# Changes to a nanobody designed against UDP-N-acetylglucosamine 2-epimerase

Target, UDP-N-acetylglucosamine 2-epimerase from Campylobacterales: MKVCVITGTRAEYGLLYWLIKEFQNDDFFQVQIIATGMHLSPEFGLTYKEIEKEFKINKKIEILLSSDTPVGISKSMGLAQISFAEAYEELKPDLILVLGYRYEIFSAVSSAMICRIPVAHLHGGEATQGLIDEAIRHALT

Starting nanobody, numbered sequentially along the chain: DVQLQASGGGSVQAGGSLRLSCVASQNISSMIVVGWYRQVPGSQRERVALIAGDRIDYAGSVEGRFTISRDNAKNSIYLQMNNLKPEDSAVYYCRAWKFGSYWGQGTQVTVSS

Modelled complex:
């Protein structure tokens, strides 16, 4: 079963880390990772490199982070939606896994809905509690 | 931390039925994947049935005989096991996925010929 994890920020990756590890440790799942958003920005430190320390990135989707105007954001969402549609056709995931509400995540979900791919949407508050619980569990083992 | 409590195991003759239950400490509607695994002593745990998004997957050995379901209102995952065979004898574990993967304590199923 192909599970495609989409992450746009270092904070999102930090919250998804143990979930990715648990999927990777089960041979029923094939983990796919799409890095986008701030992960690919030199201005934010190219944080996709932290992912590559432990995991393969299957697709890097660059978006325009040009401005915070409604037009600029709308253009970036449009490019993201095109790129996600093409990535999903190539990778053929069975499930999309996303966290949070950034505009690139909205584009990823929008493309998945059109492609009829199920989406598991995680929320930041629940993710923070889950991350603390996982860190404690691993520390005790 | 997600805690899972599995129950409903027991002894039954071949051709019989059992229903396993698993109650979660958190809302199961927020789980990405839920399901059942089983283990025979000396073997690795094997997948029995999973619910992942809107998909249900069964191991070939149980397809047509077992039915997985979930009840979000009761925070529960079920495995209806029909036409049981001696080969189905194992410890059955429920599993859930959220920000990690969590296992129940297991429930013993014994099918006599």
């Amino acid at each position: 079963m192909k599970v495609c994890v989409i992450t746009g920020t270092r904070a999102e990756y930090g919250l998804l880390y143990w979930l990715i590890k648990e999927f990777q440790n089960d041979d029923f799942f094939q983990v796919q990772i799409i890095a986008t958003g701030m992960h690919l920005s030199p201005e934010f430190g190219l944080t996709y490199k932290e992912i590559e320390k432990e995991f393969k990135i299957n697709k890097k989707i660059e978006i325009l982070l040009s401005s915070d105007t409604p037009v600029g954001i709308s253009k970036s969402m449009g490019l993201a939606q095109i790129s996600f549609a093409e990535a999903y056709e190539e990778l053929k995931p069975d499930l999309i896994l996303v966290l949070g509400y950034r505009y690139e995540i909205f584009s990823a979900v929008s493309s998945a809905m059109i492609c009829r791919i199920p989406v598991a949407h995680l929320h930041g508050g629940e993710a923070t509690q889950g991350l603390i619980d996982e860190a404690i569990r691993h520390a005790l083992t | 931390d997600v805690q899972l409590q599995a129950s409903g195991g027991g002894s039954v003759q071949a051709g019989g039925s059992l229903r396993l239950s698993c109650v979660a400490s958190q809302n199961i509607s927020s789980m990405i994947v839920v399901g059942w695994y089983r283990q025979v002593p000396g073997s690795q745990r094997e997948r029995v049935a999973l619910i992942a998004g809107d998909r249900i997957d069964y191991a070939g050995s149980v397809e047509g005989r077992f039915t997985i379901s979930r009840d979000n209102a009761k925070n529960s995952i079920y495995l209806q096991m029909n036409n049981l065979k001696p080969e189905d004898s194992a410890v059955y574990y429920c599993r859930a996925w959220k920000f990690g993967s969590y296992w129940g304590q297991g429930t013993q199923v014994t099918v006599s010929s």

All structures and effects reported here are computed predictions rather than measurements.

## S to I at position 30, Y to F at position 102

The binder's S30, in CDR1, grazes target E126, and its Y102, in CDR3, hydrogen-bonds to target E134. With I and F in their places, the variant is predicted to perform far worse than the baseline, the starting design. No reliable pose emerges. Both changes remove a hydroxyl near an acidic residue, which may be costly, but their effects cannot be separated.

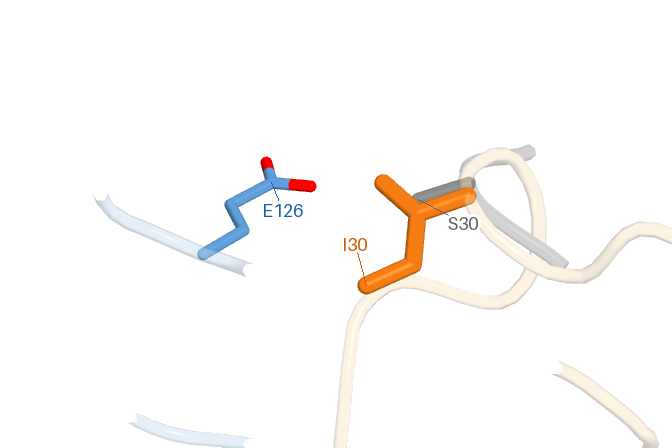
S to I at position 30 near target E126, overlaid on the baseline pose, with the old side chain gray, the new one orange and target residues blue. Here and below, any dashes link polar atoms that lie close in one sampled model; the text goes by what most predictions agree on, which may be fewer bonds.

## I to V at position 32, D to E at position 57, S to M at position 101

The binder's I32 packs against target L19, L97, A120 and L122, its D57 against F28, and its S101 against E22. The variant with V, E and M is predicted to be a far worse binder than the baseline. Its placement is uncertain, so no single change can be blamed.

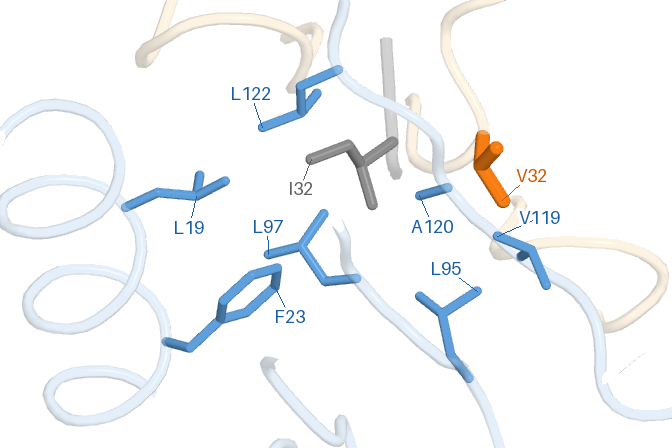
I to V at position 32, with target L19, L97, A120 and L122.

## R to Y at position 55, R to E at position 95

Both binder arginines form salt bridges, R55 in CDR2 with target D94 and R95 in CDR3 with target E22 and D26. For Y and E at these positions, the predicted binding verdict is strongly unfavorable. The complex cannot be modelled with confidence. Both positive charges are gone, and the new E95 would probably repel the target's acidic pair.

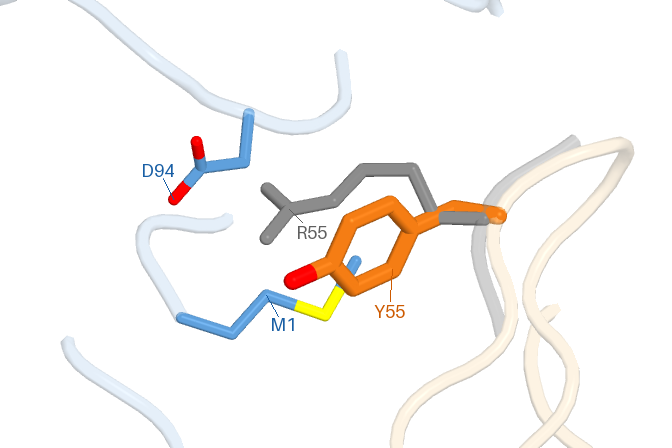
R to Y at position 55, overlaid on the baseline pose, with target M1 and D94.

## R to L at position 95

Here L replaces only the binder's R95, the partner of target E22 and D26. The predicted affinity trails that of the baseline by a wide margin, and no dependable pose is found. Leucine offers the two carboxylates neither charge nor hydrogen bonds, suggesting that these salt bridges anchor the binder.

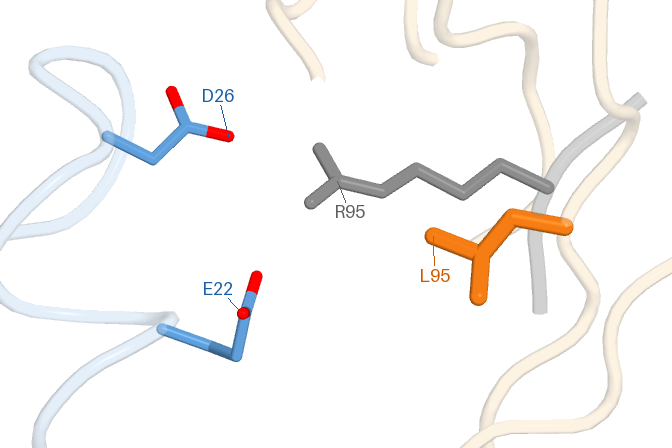
R to L at position 95, with target E22 and D26.

## R to S at position 55

The binder's R55, which lies against target D94 and pairs with its charge, becomes S. The modelled interaction is weakened, and the pose is uncertain. Serine is probably too short to replace the arginine's contacts, and it has no charge.

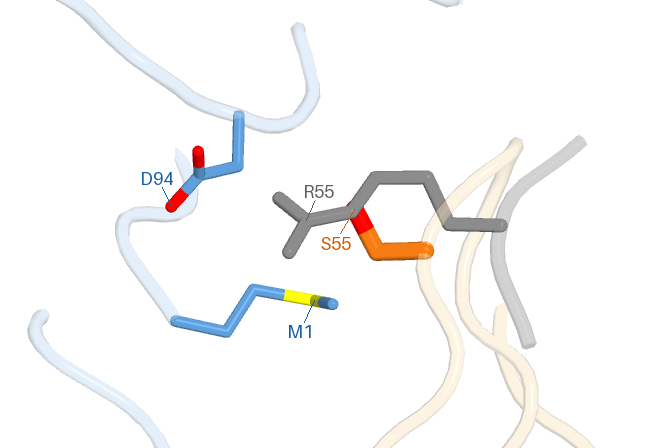
R to S at position 55, with target M1 and D94.

## G to Q at position 53

The binder's G53, in CDR2, has no consistent contact with the target. With Q there, the nanobody is predicted to bind more tightly than the baseline. Q53 packs against target L95, P118 and A120, so the gain plausibly comes from filling space that glycine leaves empty. This variant becomes the baseline.

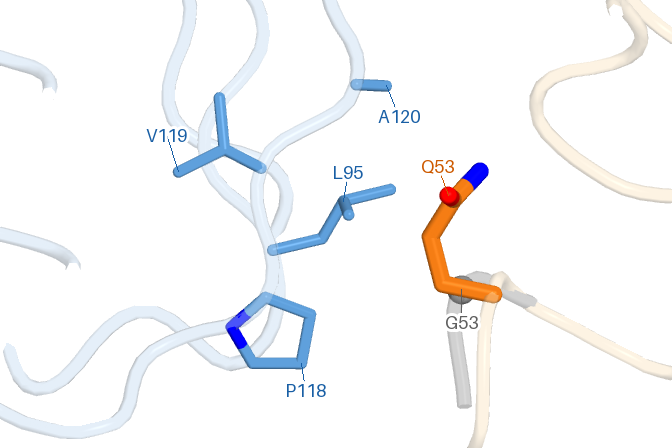
G to Q at position 53, with target L95, P118, V119 and A120.

## L to G at position 50, D to E at position 57, Y to F at position 102

The binder's L50 and D57 both rest on target F28, while its Y102 now only brushes G130, E134 and R137. The variant with G, E and F is predicted to perform far worse than the baseline. It has no reliable pose. Removing the leucine side chain may leave F28 poorly covered, although the other two changes also appear in earlier unfavorable variants.

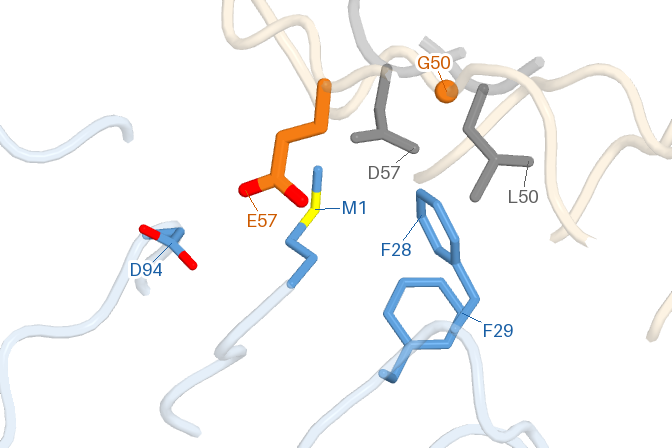
L to G at position 50 and D to E at position 57, with target F28 and F29.

## V to A at position 33, L to Q at position 50

The binder's V33 packs against target F23 and F29, and its L50 against F28. With A and Q, the variant is expected to be a far worse binder than the baseline. Q50 still meets F28, but A33 only skims F29. The binder's I32 also loses target L97 and L122, and its Q53 loses A120. A smaller or more polar surface against these aromatic rings seems to loosen neighboring packing too.

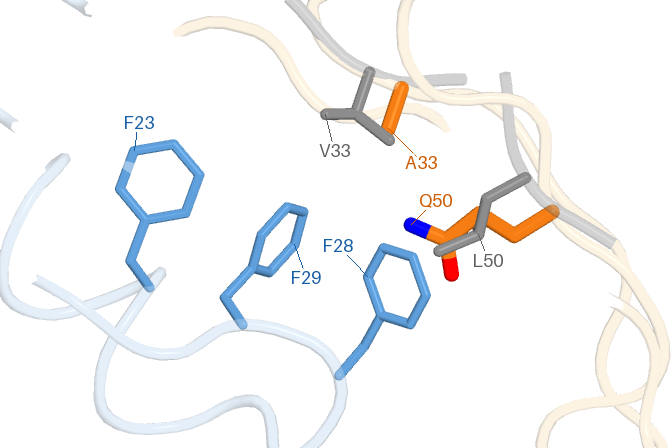
V to A at position 33 and L to Q at position 50, with target F23, F28 and F29.

## V to K at position 33, Y to E at position 102

The binder's V33 sits against target F23 and F29, and its Y102 lightly touches G130, E134 and R137. For K and E at these positions, the computed verdict on binding is strongly unfavorable. No trustworthy pose results. Lysine would bring a charge against two phenyl rings, and glutamate would lie near the acidic E134, so either could contribute.

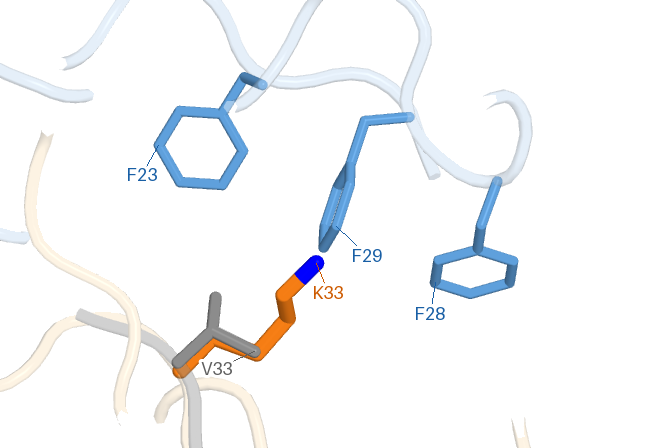
V to K at position 33, overlaid on the baseline pose, with target F23, F28 and F29.

## D to Y at position 57, W to F at position 97

The binder's D57 contacts target F28, and its W97, in CDR3, contacts L19, F23 and F29. The predicted affinity with Y and F exceeds that of the baseline. Y57 keeps F28 and adds target M1, while F97 keeps the tryptophan's partners and adds E22. The binder's Q53 no longer packs on target L95, nor its R55 on D94. An aromatic ring probably suits M1 and F28 better than a carboxylate does, though neither change is tested alone. Both enter the baseline.

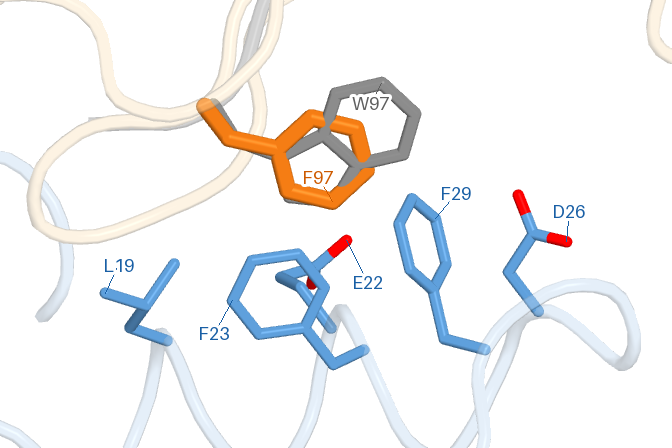
W to F at position 97, with target L19, E22, F23 and F29.

## R to A at position 95

The binder's R95, still bridging target E22 and D26, becomes A. The predicted interaction is greatly weakened, and the binder cannot be placed reliably. Since a small neutral residue fares poorly just as leucine does, the likely cause is the missing salt bridges rather than crowding.

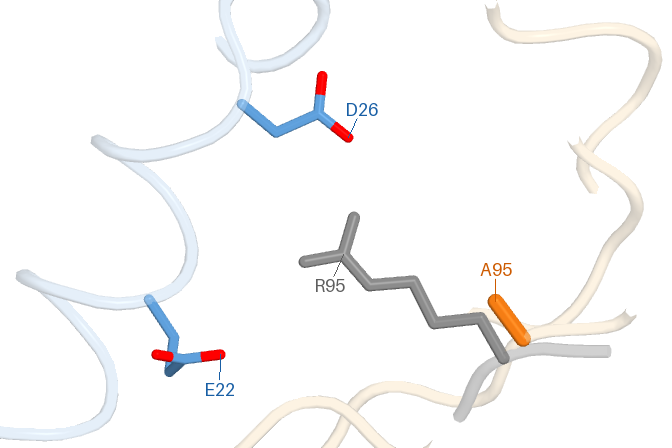
R to A at position 95, with target E22 and D26.

## I to L at position 32, F to Y at position 97, F to I at position 99

The binder's I32 meets target L19, L97, A120 and L122, its F97 meets L19, E22, F23 and F29, and its F99 meets L122, E126, A127 and G130. With L, Y and I, the nanobody is predicted to bind far more loosely than the baseline. No confident model is obtained. Each change is chemically modest, so this surface may be sensitive to side-chain shape, but the cause is unresolved.

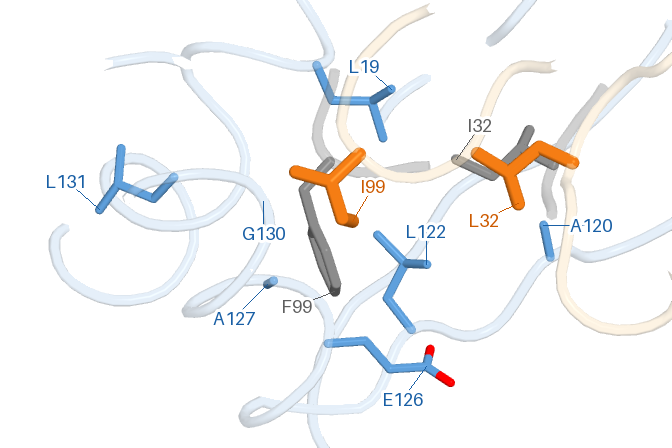
I to L at position 32 and F to I at position 99, with target L19, A120, L122, E126, A127 and G130.

## I to V at position 32, V to I at position 34, K to Y at position 98

The binder's I32 packs against target L19, L97, A120 and L122, its V34 has no lasting target contact, and its K98 forms a salt bridge with E126. The variant with V, I and Y is predicted to perform better than the baseline. V32 trades L19 for F23, I34 stays out of contact, and Y98 exchanges the salt bridge for packing on L122. Added nonpolar cover on L122 may help, but no change is isolated. V32 is tolerated here, so its earlier setback may reflect the accompanying changes or the different baseline. All three changes are carried forward.

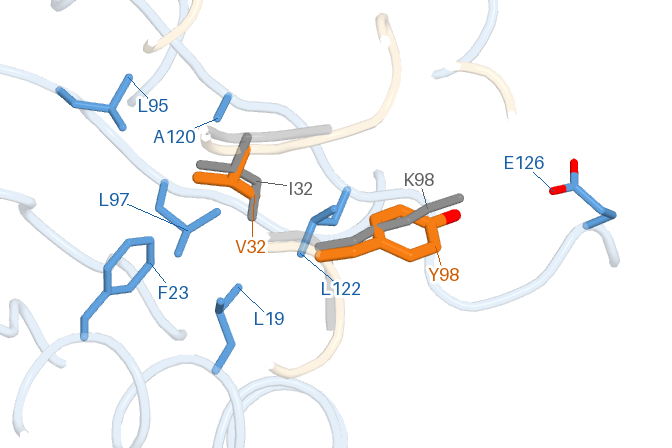
I to V at position 32 and K to Y at position 98, with target L19, F23, L97, A120, L122 and E126.

## R to D at position 95

The binder's R95, paired with target E22 and D26, becomes D. This variant is predicted to be a far worse binder than the baseline, and it lacks a reliable pose. Aspartate removes the salt bridges and probably adds repulsion from both acids.

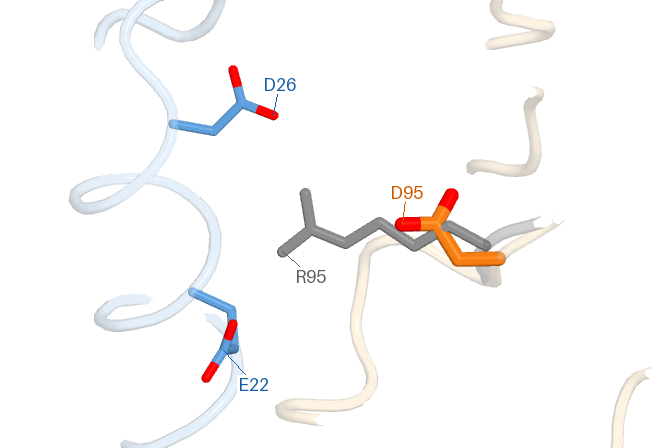
R to D at position 95, overlaid on the baseline pose, with target E22 and D26.

## V to Q at position 33, D to W at position 54

The binder's V33 rests on target F23 and F29, while its D54 makes slight contact with P118. For Q and W at these positions, the predicted binding verdict is strongly unfavorable. The pose is uncertain. A polar amide may suit the phenylalanines poorly, or the bulky tryptophan may not fit.

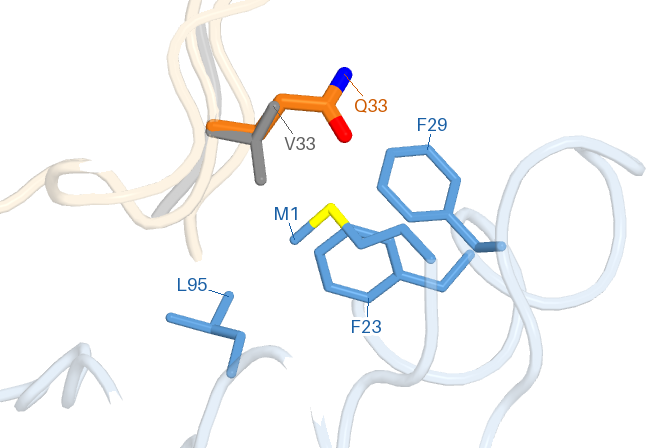
V to Q at position 33, overlaid on the baseline pose, with target F23 and F29.

## The final design and what the target favors

The best design carries V32, I34, Q53, Y57, F97 and Y98. It is predicted to bind far better than the starting nanobody, with a confidently modelled interface.

Final sequence: DVQLQASGGGSVQAGGSLRLSCVASQNISSMVVIGWYRQVPGSQRERVALIAQDRIYYAGSVEGRFTISRDNAKNSIYLQMNNLKPEDSAVYYCRAFYFGSYWGQGTQVTVSS

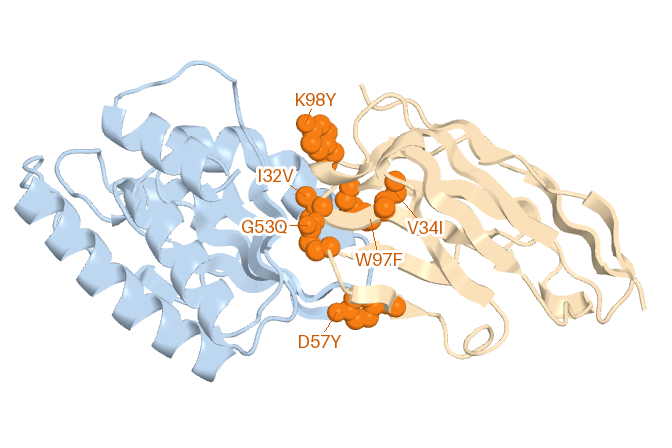
The final complex, with the target pale blue, the binder pale orange and side chains that differ from the start as orange spheres.

The predictions favor a largely hydrophobic interface with a charged anchor. The binder's R95 pairs with target E22 and D26, and replacing it with L, A or D alone is very costly. Its Y37 also hydrogen-bonds to D26.

Compact nonpolar side chains appear to suit binder positions 32 and 33, facing target F23, F29, L97, A120 and L122. Aromatic residues at binder positions 97 to 99 cover target L15, L19, F23, F29, L99 and L122. In CDR2, L50 and Y57 cover target F28, and Q53 reaches P118, V119 and A120. The binder's R55 is preferred over serine on the starting design, although it ends up against target P118 rather than D94.

The predictions argue most firmly against neutral or acidic residues at binder position 95. They also discourage smaller, polar or charged residues at 33 and 50, glutamate at 57 and loss of the tyrosine at 102, though that evidence comes only from combined changes.